The target is an archaeal protein of the flavodoxin family. The site is a largely hydrophobic surface where a helix meets neighbouring strands and loops, and the binder is a nanobody.

Target sequence: MPATRSVKTLIVYDSVYGNTEKIAKAIGDSIAGSKVLRAYEADYSALKEFDLIIVGSPTHGGRLTEAVKDFLGKIPANSLGNTCVASFDTRASAEGVFMKALINFFGYAAGRIADSLKSKGGLLVAAPEGFILTYSHL

Starting nanobody: EVQLQASGGGLVQAGGSLRLSCAASRSLSDFFIMGWYRQAPGKQRELVASIIVGGLTSYPDSVKGRFAISRDNAENTVYLQMNSLKPEDTAVYYCNTLSFSGEQFWGQGTQVTVSS

In silico complex, binder last:
């Protein structure tokens, strides 16, 4: 890729307690001209305008939120063939035997999001990653 | 804790080039985004380059085609190559990272002065 063209970037997220929103906005502030939208605001028919689409969700019970699932489901088949994609999630620290067992069995939202984007033709440009946040901030 | 050390600033004639370095105290794989910002006197700090963990880069129109961000994972260092420098590029330049902990870290600034 020539270094002279800026990547048009869309960040799509859902957030329940604000943690994923905070991360999504921090990502958007760090990418020139990026657009940051909640999953229910995103226009899936306009996705071809973007060179990079980043999708994020909290991981709740080993699952992504329904809003992100719905957004991904509405992406037309093979419509992301010229689009770079990445995913992220926010997750609690995997402490203790029980939480480790849940993570080993169910996985994380970022992986599920990445799989869905790839199935729509997207080129995954980064390993699915989780932002590990502690819920003990009360 | 993450420490970022920016260096490579200086005085350069208009049309000249400089390369800034930002050495991180941790592996660059700990960061989702790394970037360079600048702040001129009396102005707000502005993003001038970013690189995402997958290697994709982003630039505002004011520096597009003149500045290039890159990284060396083995040396834990991020670079900003600045070419065709203009007096309006005069500023203190800062490196910044967004880590996978959700925290942002800022380096100390390095002064770039472009004389006409």

Every structure here is computed, and each change's effect is inferred from a predicted interface, not measured. Residues are numbered sequentially along each chain, without an antibody numbering scheme. Replacements are always in the binder, and each round is compared with the reference, the best design so far.

## Round 1: Position 50

Ser50 in CDR2 hydrogen-bonds to the backbone of target Ser30. Ser50 to Arg: keep or toss, binding-wise?

Toss; predicted binding worsens greatly. The nanobody has no reliable placement on the target. A serine this close to the target's backbone probably leaves too little room for arginine.

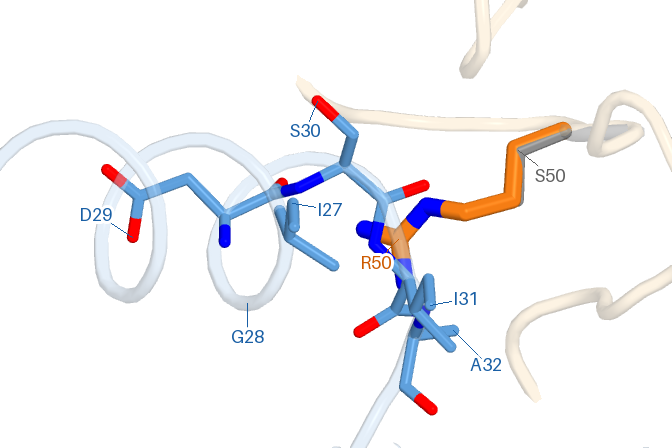
Ser50 to Arg laid onto the reference pose, with the old side chain gray, the new one orange and target Ile27 through Ala32 blue. Dashes in these pictures mark polar contacts in a single prediction; the text goes by what most predictions agree on, which may be fewer bonds.

## Round 2: Positions 54 and 56

In CDR2, Gly54 grazes target Val125 and Ala126, while Leu56 rests against target Leu52 and Val125. Any binding benefit from Gly54 to Leu with Leu56 to Val?

None. The pair is a large predicted liability, leaving no credible complex. Leucine may crowd the loop, or the shorter valine may fall short of its hydrophobic partners.

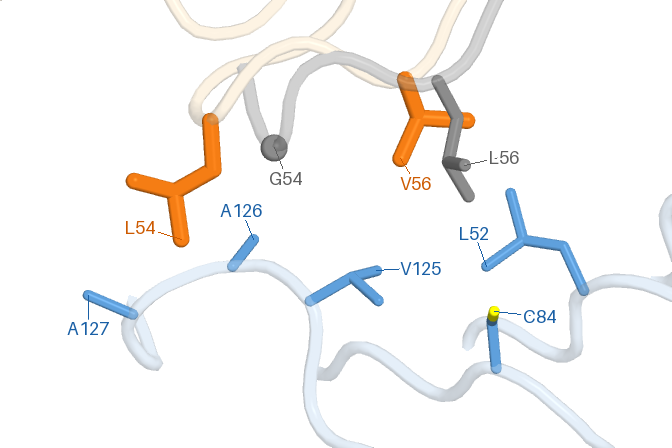
Gly54 to Leu and Leu56 to Val, near target Leu52, Val125 and Ala126.

## Round 3: Positions 50 and 98

Ser50 bonds to target Ser30, and Leu98 in CDR3 nestles against target Ala26, Ile27 and Phe131. Does Ser50 to Gln with Leu98 to Tyr disrupt association?

Yes, modelled association is severely disrupted, and the binder's placement becomes uncertain. Both replacements add bulk at close contacts, so either could be responsible.

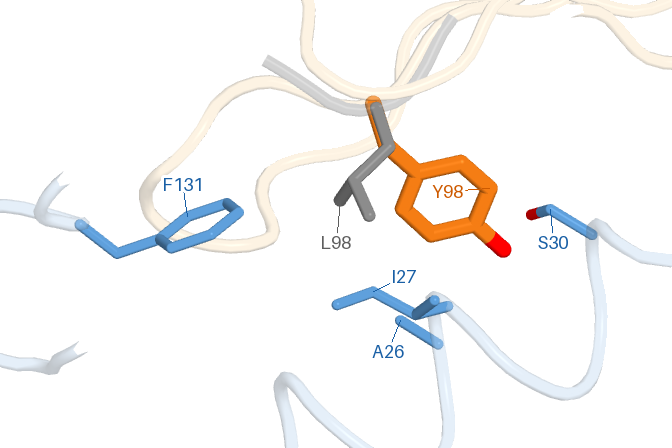
Leu98 to Tyr laid onto the reference pose, beside target Ala26, Ile27 and Phe131.

## Round 4: Position 101

Ser101 in CDR3 only brushes target Ile132 and Leu133. Ser101 to Leu: keep or toss?

Either. Predicted binding is about the same, and the reference retains serine. Leucine lies against target Ile132, and binder Thr57 gains a backbone hydrogen bond with target Val7, but these added contacts bring no clear advantage.

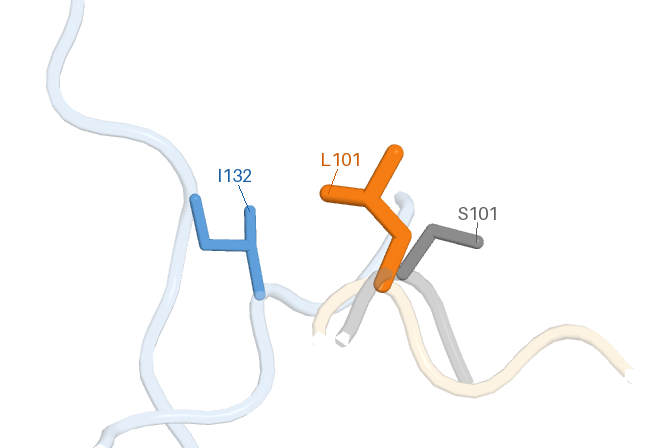
Ser101 to Leu beside target Ile132.

## Round 5: Positions 50 and 101

Ser50 bonds to target Ser30, while Ser101 skims target Ile132 and Leu133. Does binding benefit from Ser50 to Asp with Ser101 to Val?

No, the computed penalty is large, and no dependable arrangement emerges. Since position 101 tolerates leucine, aspartate is the likelier cause: its negative charge would sit poorly beside a backbone carbonyl.

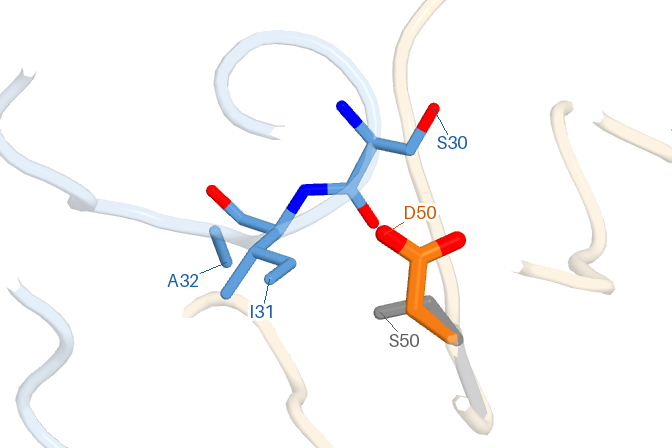
Ser50 to Asp overlaid on the reference pose, with target Ser30, Ile31 and Ala32.

## Round 6: Position 33

Ile33 in CDR1 covers target Ile27, Ser30 and Ile31, around the helix's end. Does Ile33 to Gly disrupt association?

Yes, predicted association suffers greatly, with no well-defined complex. Removing the side chain probably uncovers a hydrophobic patch and may also loosen the loop.

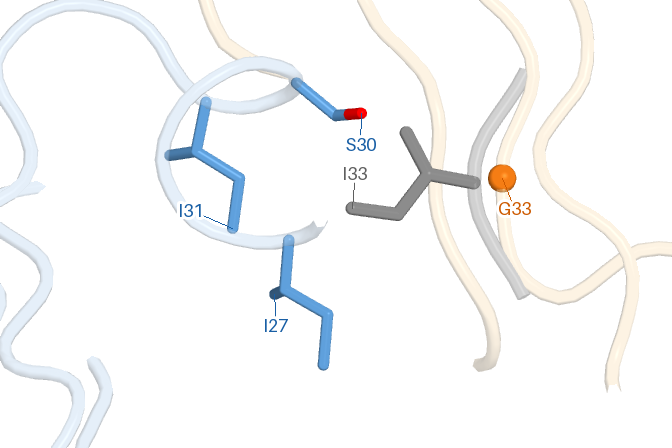
Ile33 to Gly beside target Ile27, Ser30 and Ile31.

## Round 7: Positions 50 and 58

Ser50 and Ser58 in CDR2 hydrogen-bond to the backbone of target Ser30 and Ala32, respectively. Ser50 to Gly with Ser58 to Gly: keep or toss?

Toss; expected binding falls sharply, and the nanobody cannot be placed reliably. Glycine cannot crowd anything, so lost hydroxyls or added flexibility are likelier explanations, though neither position is singled out.

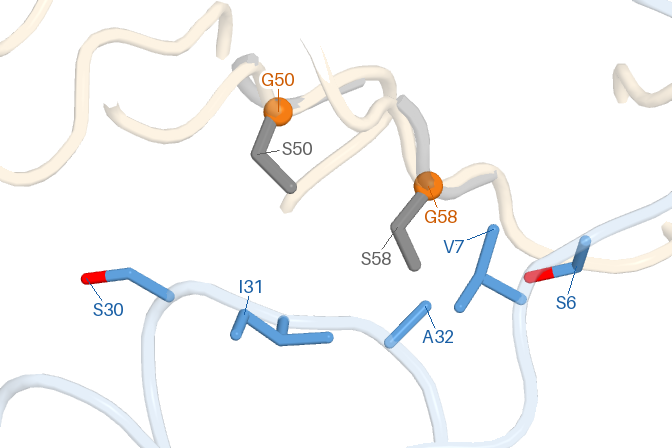
Ser50 to Gly and Ser58 to Gly laid onto the reference pose, near target Val7, Ser30 and Ala32.

## Round 8: Positions 32 and 98

Phe32 in CDR1 and Leu98 both contact target Ile27 and Phe131. Any binding benefit from Phe32 to Glu with Leu98 to Phe?

None. They are a major predicted liability and yield no convincing complex. Glutamate would bring charge into a hydrophobic cluster, and phenylalanine may not fit leucine's space.

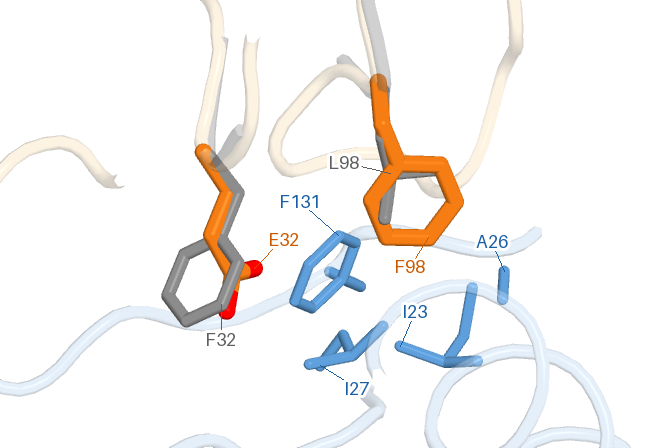
Phe32 to Glu and Leu98 to Phe overlaid on the reference pose, with target Ala26, Ile27 and Phe131.

## Round 9: Position 98

Leu98 meets target Ala26 and Ile27 on the helix and target Phe131 on a strand. Does Leu98 to Ile disrupt association?

Yes, modelled association is badly disrupted, leaving the binder's position unresolved. Isoleucine matches leucine in size and is also hydrophobic, but it branches nearer the backbone, which suggests that shape matters here.

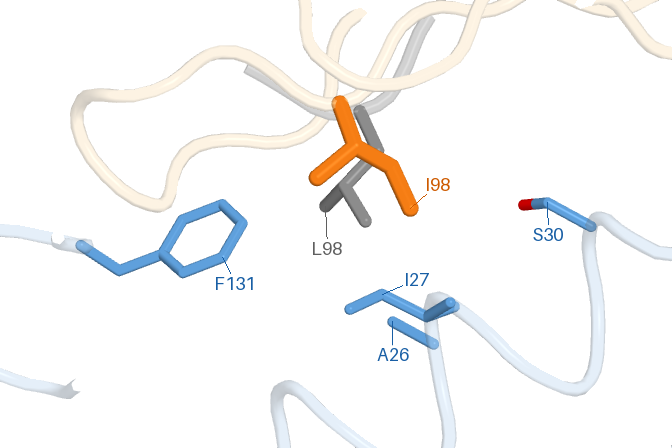
Leu98 to Ile among target Ala26, Ile27, Ser30 and Phe131.

## Round 10: Position 52

Binder Ile52 in CDR2 leans on target Ile31. Ile52 to Val: keep or toss?

Keep; predicted binding improves, and this becomes the reference. Valine still meets target Ile31. Binder Leu56 now reaches target Val7, while binder Thr57 hydrogen-bonds to the backbone of target Arg5 and Val7. Trimming the side chain may let CDR2 settle against the target's N-terminal segment.

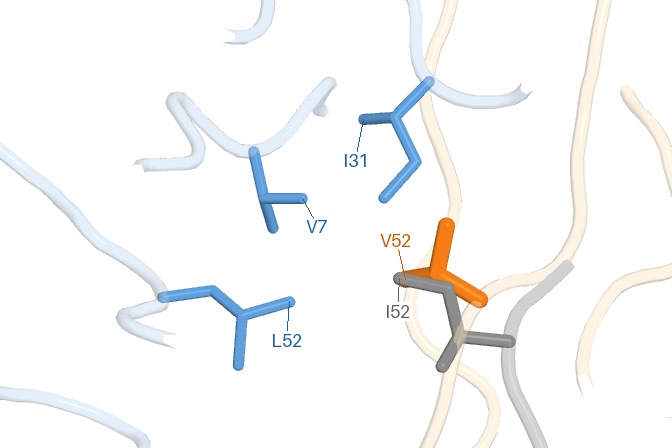
Ile52 to Val near target Val7, Ile31 and Leu52.

## Round 11: Position 57

Thr57 in CDR2 bonds to the backbone of target Arg5 and pairs its own backbone with target Val7. Any binding benefit from Thr57 to Glu?

None. Computed binding is far worse. Glutamate loses those bonds and merely grazes target Val7, and binder Phe100 leaves target Phe131. New contacts, including a hydrogen bond from binder Tyr37 to target Asp29, do not compensate. The longer, charged side chain may shift the whole interface.

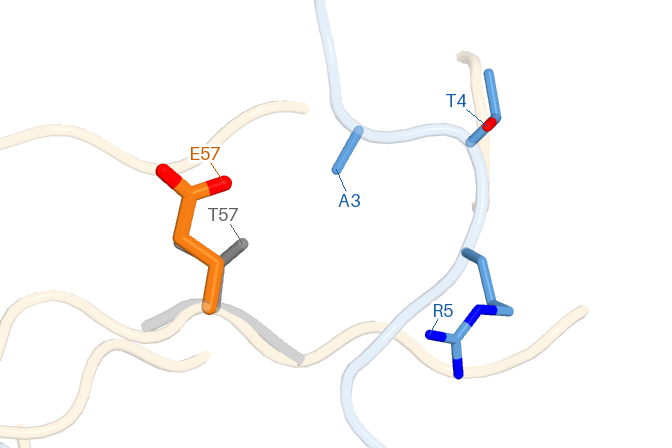
Thr57 to Glu beside target Ala3, Thr4 and Arg5.

## Round 12: Positions 32 and 33

Phe32 touches target Ile27 and Phe131, and Ile33 touches target Ile27, Ser30 and Ile31. Does Phe32 to Ile with Ile33 to Asn disrupt association?

Yes, severely, according to the prediction, which offers no trustworthy placement. Losing an aromatic ring and adding a polar amide could each erode CDR1's hydrophobic face.

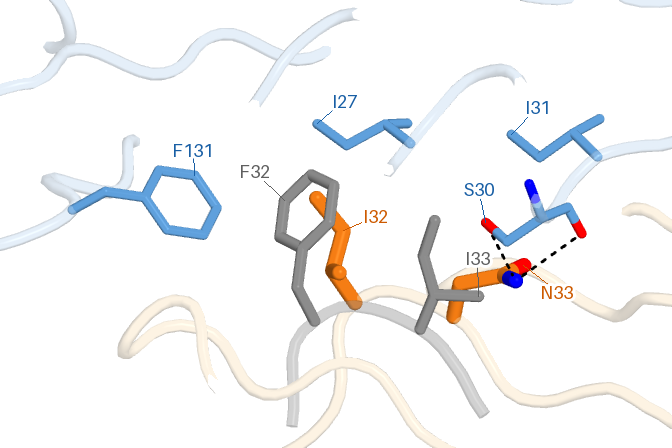
Phe32 to Ile and Ile33 to Asn, with target Ile27, Ile31 and Phe131.

## Round 13: Positions 29 and 56

Ser29 in CDR1 has no lasting target contact, while Leu56 sits against target Val7, Leu52 and Cys84. Ser29 to Leu with Leu56 to Ile: keep or toss?

Toss; predicted binding worsens. Leu29 makes no consistent contact either. Ile56 keeps leucine's partners and adds target Val125, but binder Thr57 loses its hydrogen bonds and binder Tyr59 its packing against target Ser6. Different branching may displace CDR2, although an indirect effect of Leu29 remains possible.

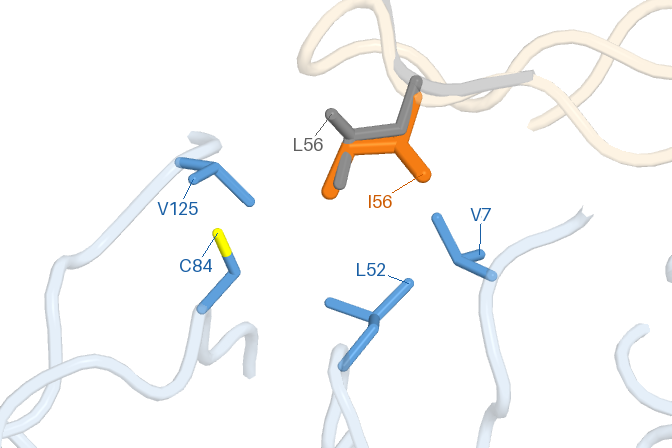
Leu56 to Ile among target Val7, Leu52, Cys84 and Val125.

## Round 14: Positions 57 and 98

Thr57 bonds to target Arg5 and Val7, and Leu98 contacts target Ala26, Ile27 and Phe131. Does binding gain from Thr57 to Tyr with Leu98 to Ala?

No, the expected loss is large, with no reliable complex. Alanine probably leaves a hydrophobic gap, and tyrosine may crowd the target's N-terminal segment.

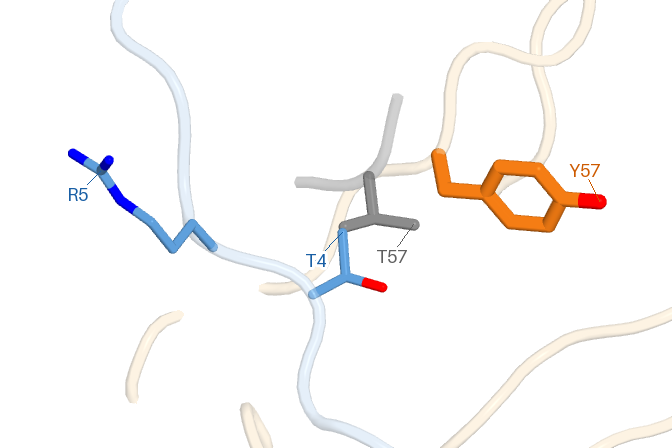
Thr57 to Tyr beside target Thr4 and Arg5.

## Round 15: Positions 100 and 102

In CDR3, Phe100 lies against target Glu129 and Phe131 and shares a backbone hydrogen bond with target Ile132. Gly102 brushes target Ile23, Phe131 and Leu133. Does Phe100 to Tyr with Gly102 to Ser disrupt association?

No, predicted association is promoted, and both replacements enter the reference. Tyr100 preserves phenylalanine's contacts, Ser102 adds a hydrogen bond to the backbone of target Ile132, and binder Phe32 reaches target Ile54. The new bond plausibly secures CDR3 along the strand, but neither replacement is tested alone.

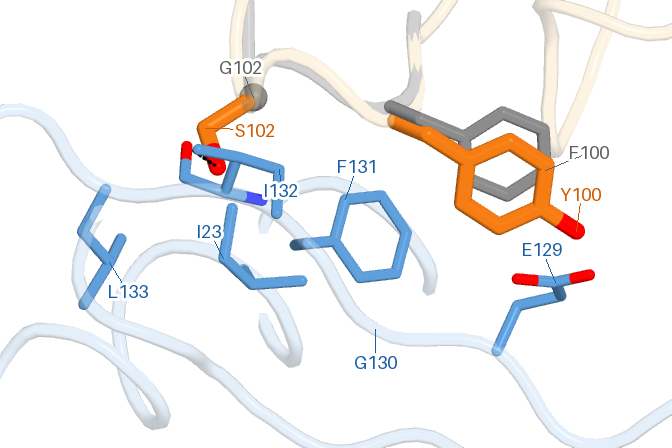
Phe100 to Tyr and Gly102 to Ser, with target Ile23 and Glu129 through Leu133.

## Round 16: Positions 52 and 59

In CDR2, Val52 contacts target Ile31, while Tyr59 rests on target Thr4 and Ser6, with a backbone hydrogen bond to the latter. Val52 to Leu with Tyr59 to His: keep or toss?

Keep; modelled binding improves, giving a new reference. His59 hydrogen-bonds to the backbone of target Ala3, which may help. However, the new leucine only skims target Ile31 and Leu52, binder Ile33 leaves target Ile27, and binder Thr57 loses its hydrogen bonds. The contacts do not fully explain the gain.

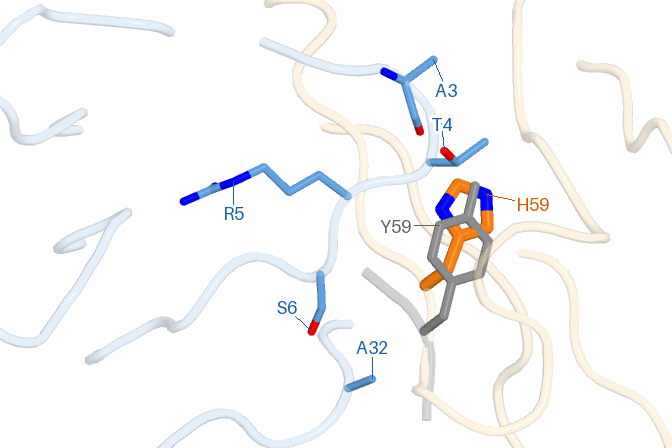
Tyr59 to His near target Ala3 through Ser6 and Ala32.

## Round 17: Positions 32 and 54

Phe32 presses against target Ile27, Ile54 and Phe131, and binder Gly54 lightly touches target Val125 and Ala126. Any binding benefit from Phe32 to Trp with Gly54 to Val?

None. Predicted binding is far worse, so the reference stands. Trp32 retains phenylalanine's partners and Val54 sits against target Val125 and Ala126. Binder Ile33 and Ser58 also gain contacts, but binder Val53 loses target Ala126 and binder Tyr100 loses target Phe131. Extra bulk at either position may push neighbours out of place.

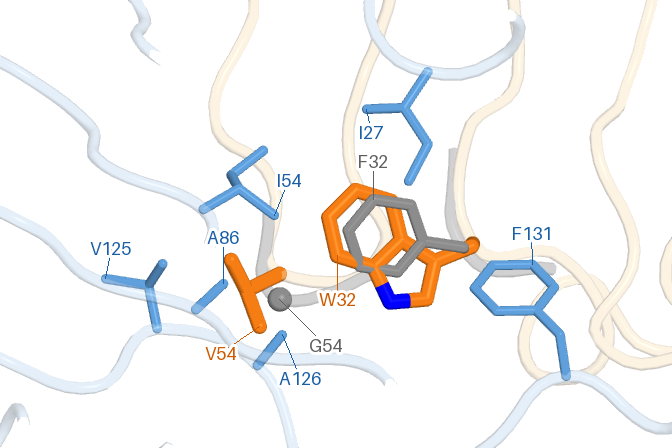
Phe32 to Trp and Gly54 to Val, with target Ile27, Ile54, Val125, Ala126 and Phe131.

## What the target wants

The best design comes from round 16 and is predicted to bind far better than the start. It carries Ile52 to Leu (by way of valine), Tyr59 to His, Phe100 to Tyr and Gly102 to Ser.

Final nanobody: EVQLQASGGGLVQAGGSLRLSCAASRSLSDFFIMGWYRQAPGKQRELVASILVGGLTSHPDSVKGRFAISRDNAENTVYLQMNSLKPEDTAVYYCNTLSYSSEQFWGQGTQVTVSS

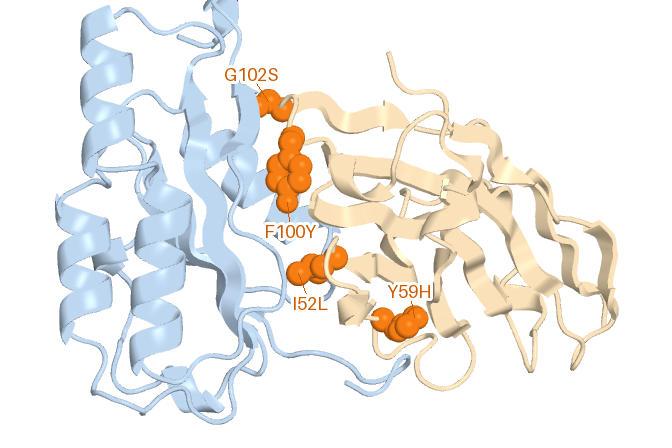
The final complex, with the target pale blue, the binder pale orange and side chains that differ from the start as orange spheres.

The predictions favor a closely fitted hydrophobic core: binder Phe32 and Leu98 against target Ile27 and Phe131, binder Ile33 and framework Leu47 over target Ser30 and Ile31, and binder Leu56 against target Leu52. Around it, they favor hydrogen bonds to the target's backbone, from small serines at binder positions 50 and 102, histidine at 59 and the backbone of an aromatic residue at 100. Binder position 52 accepts several aliphatic side chains, and 101 takes serine or leucine.

They disfavor arginine at binder position 50, glycine at 33, glutamate at 57 and even isoleucine at 98. Paired replacements also argue, less directly, against other substitutes for Ser50 or Leu98, replacing Phe32, enlarging Gly54, or putting valine or isoleucine at 56. Overall, they favor side chains that fit the available space over bulk that simply adds contacts.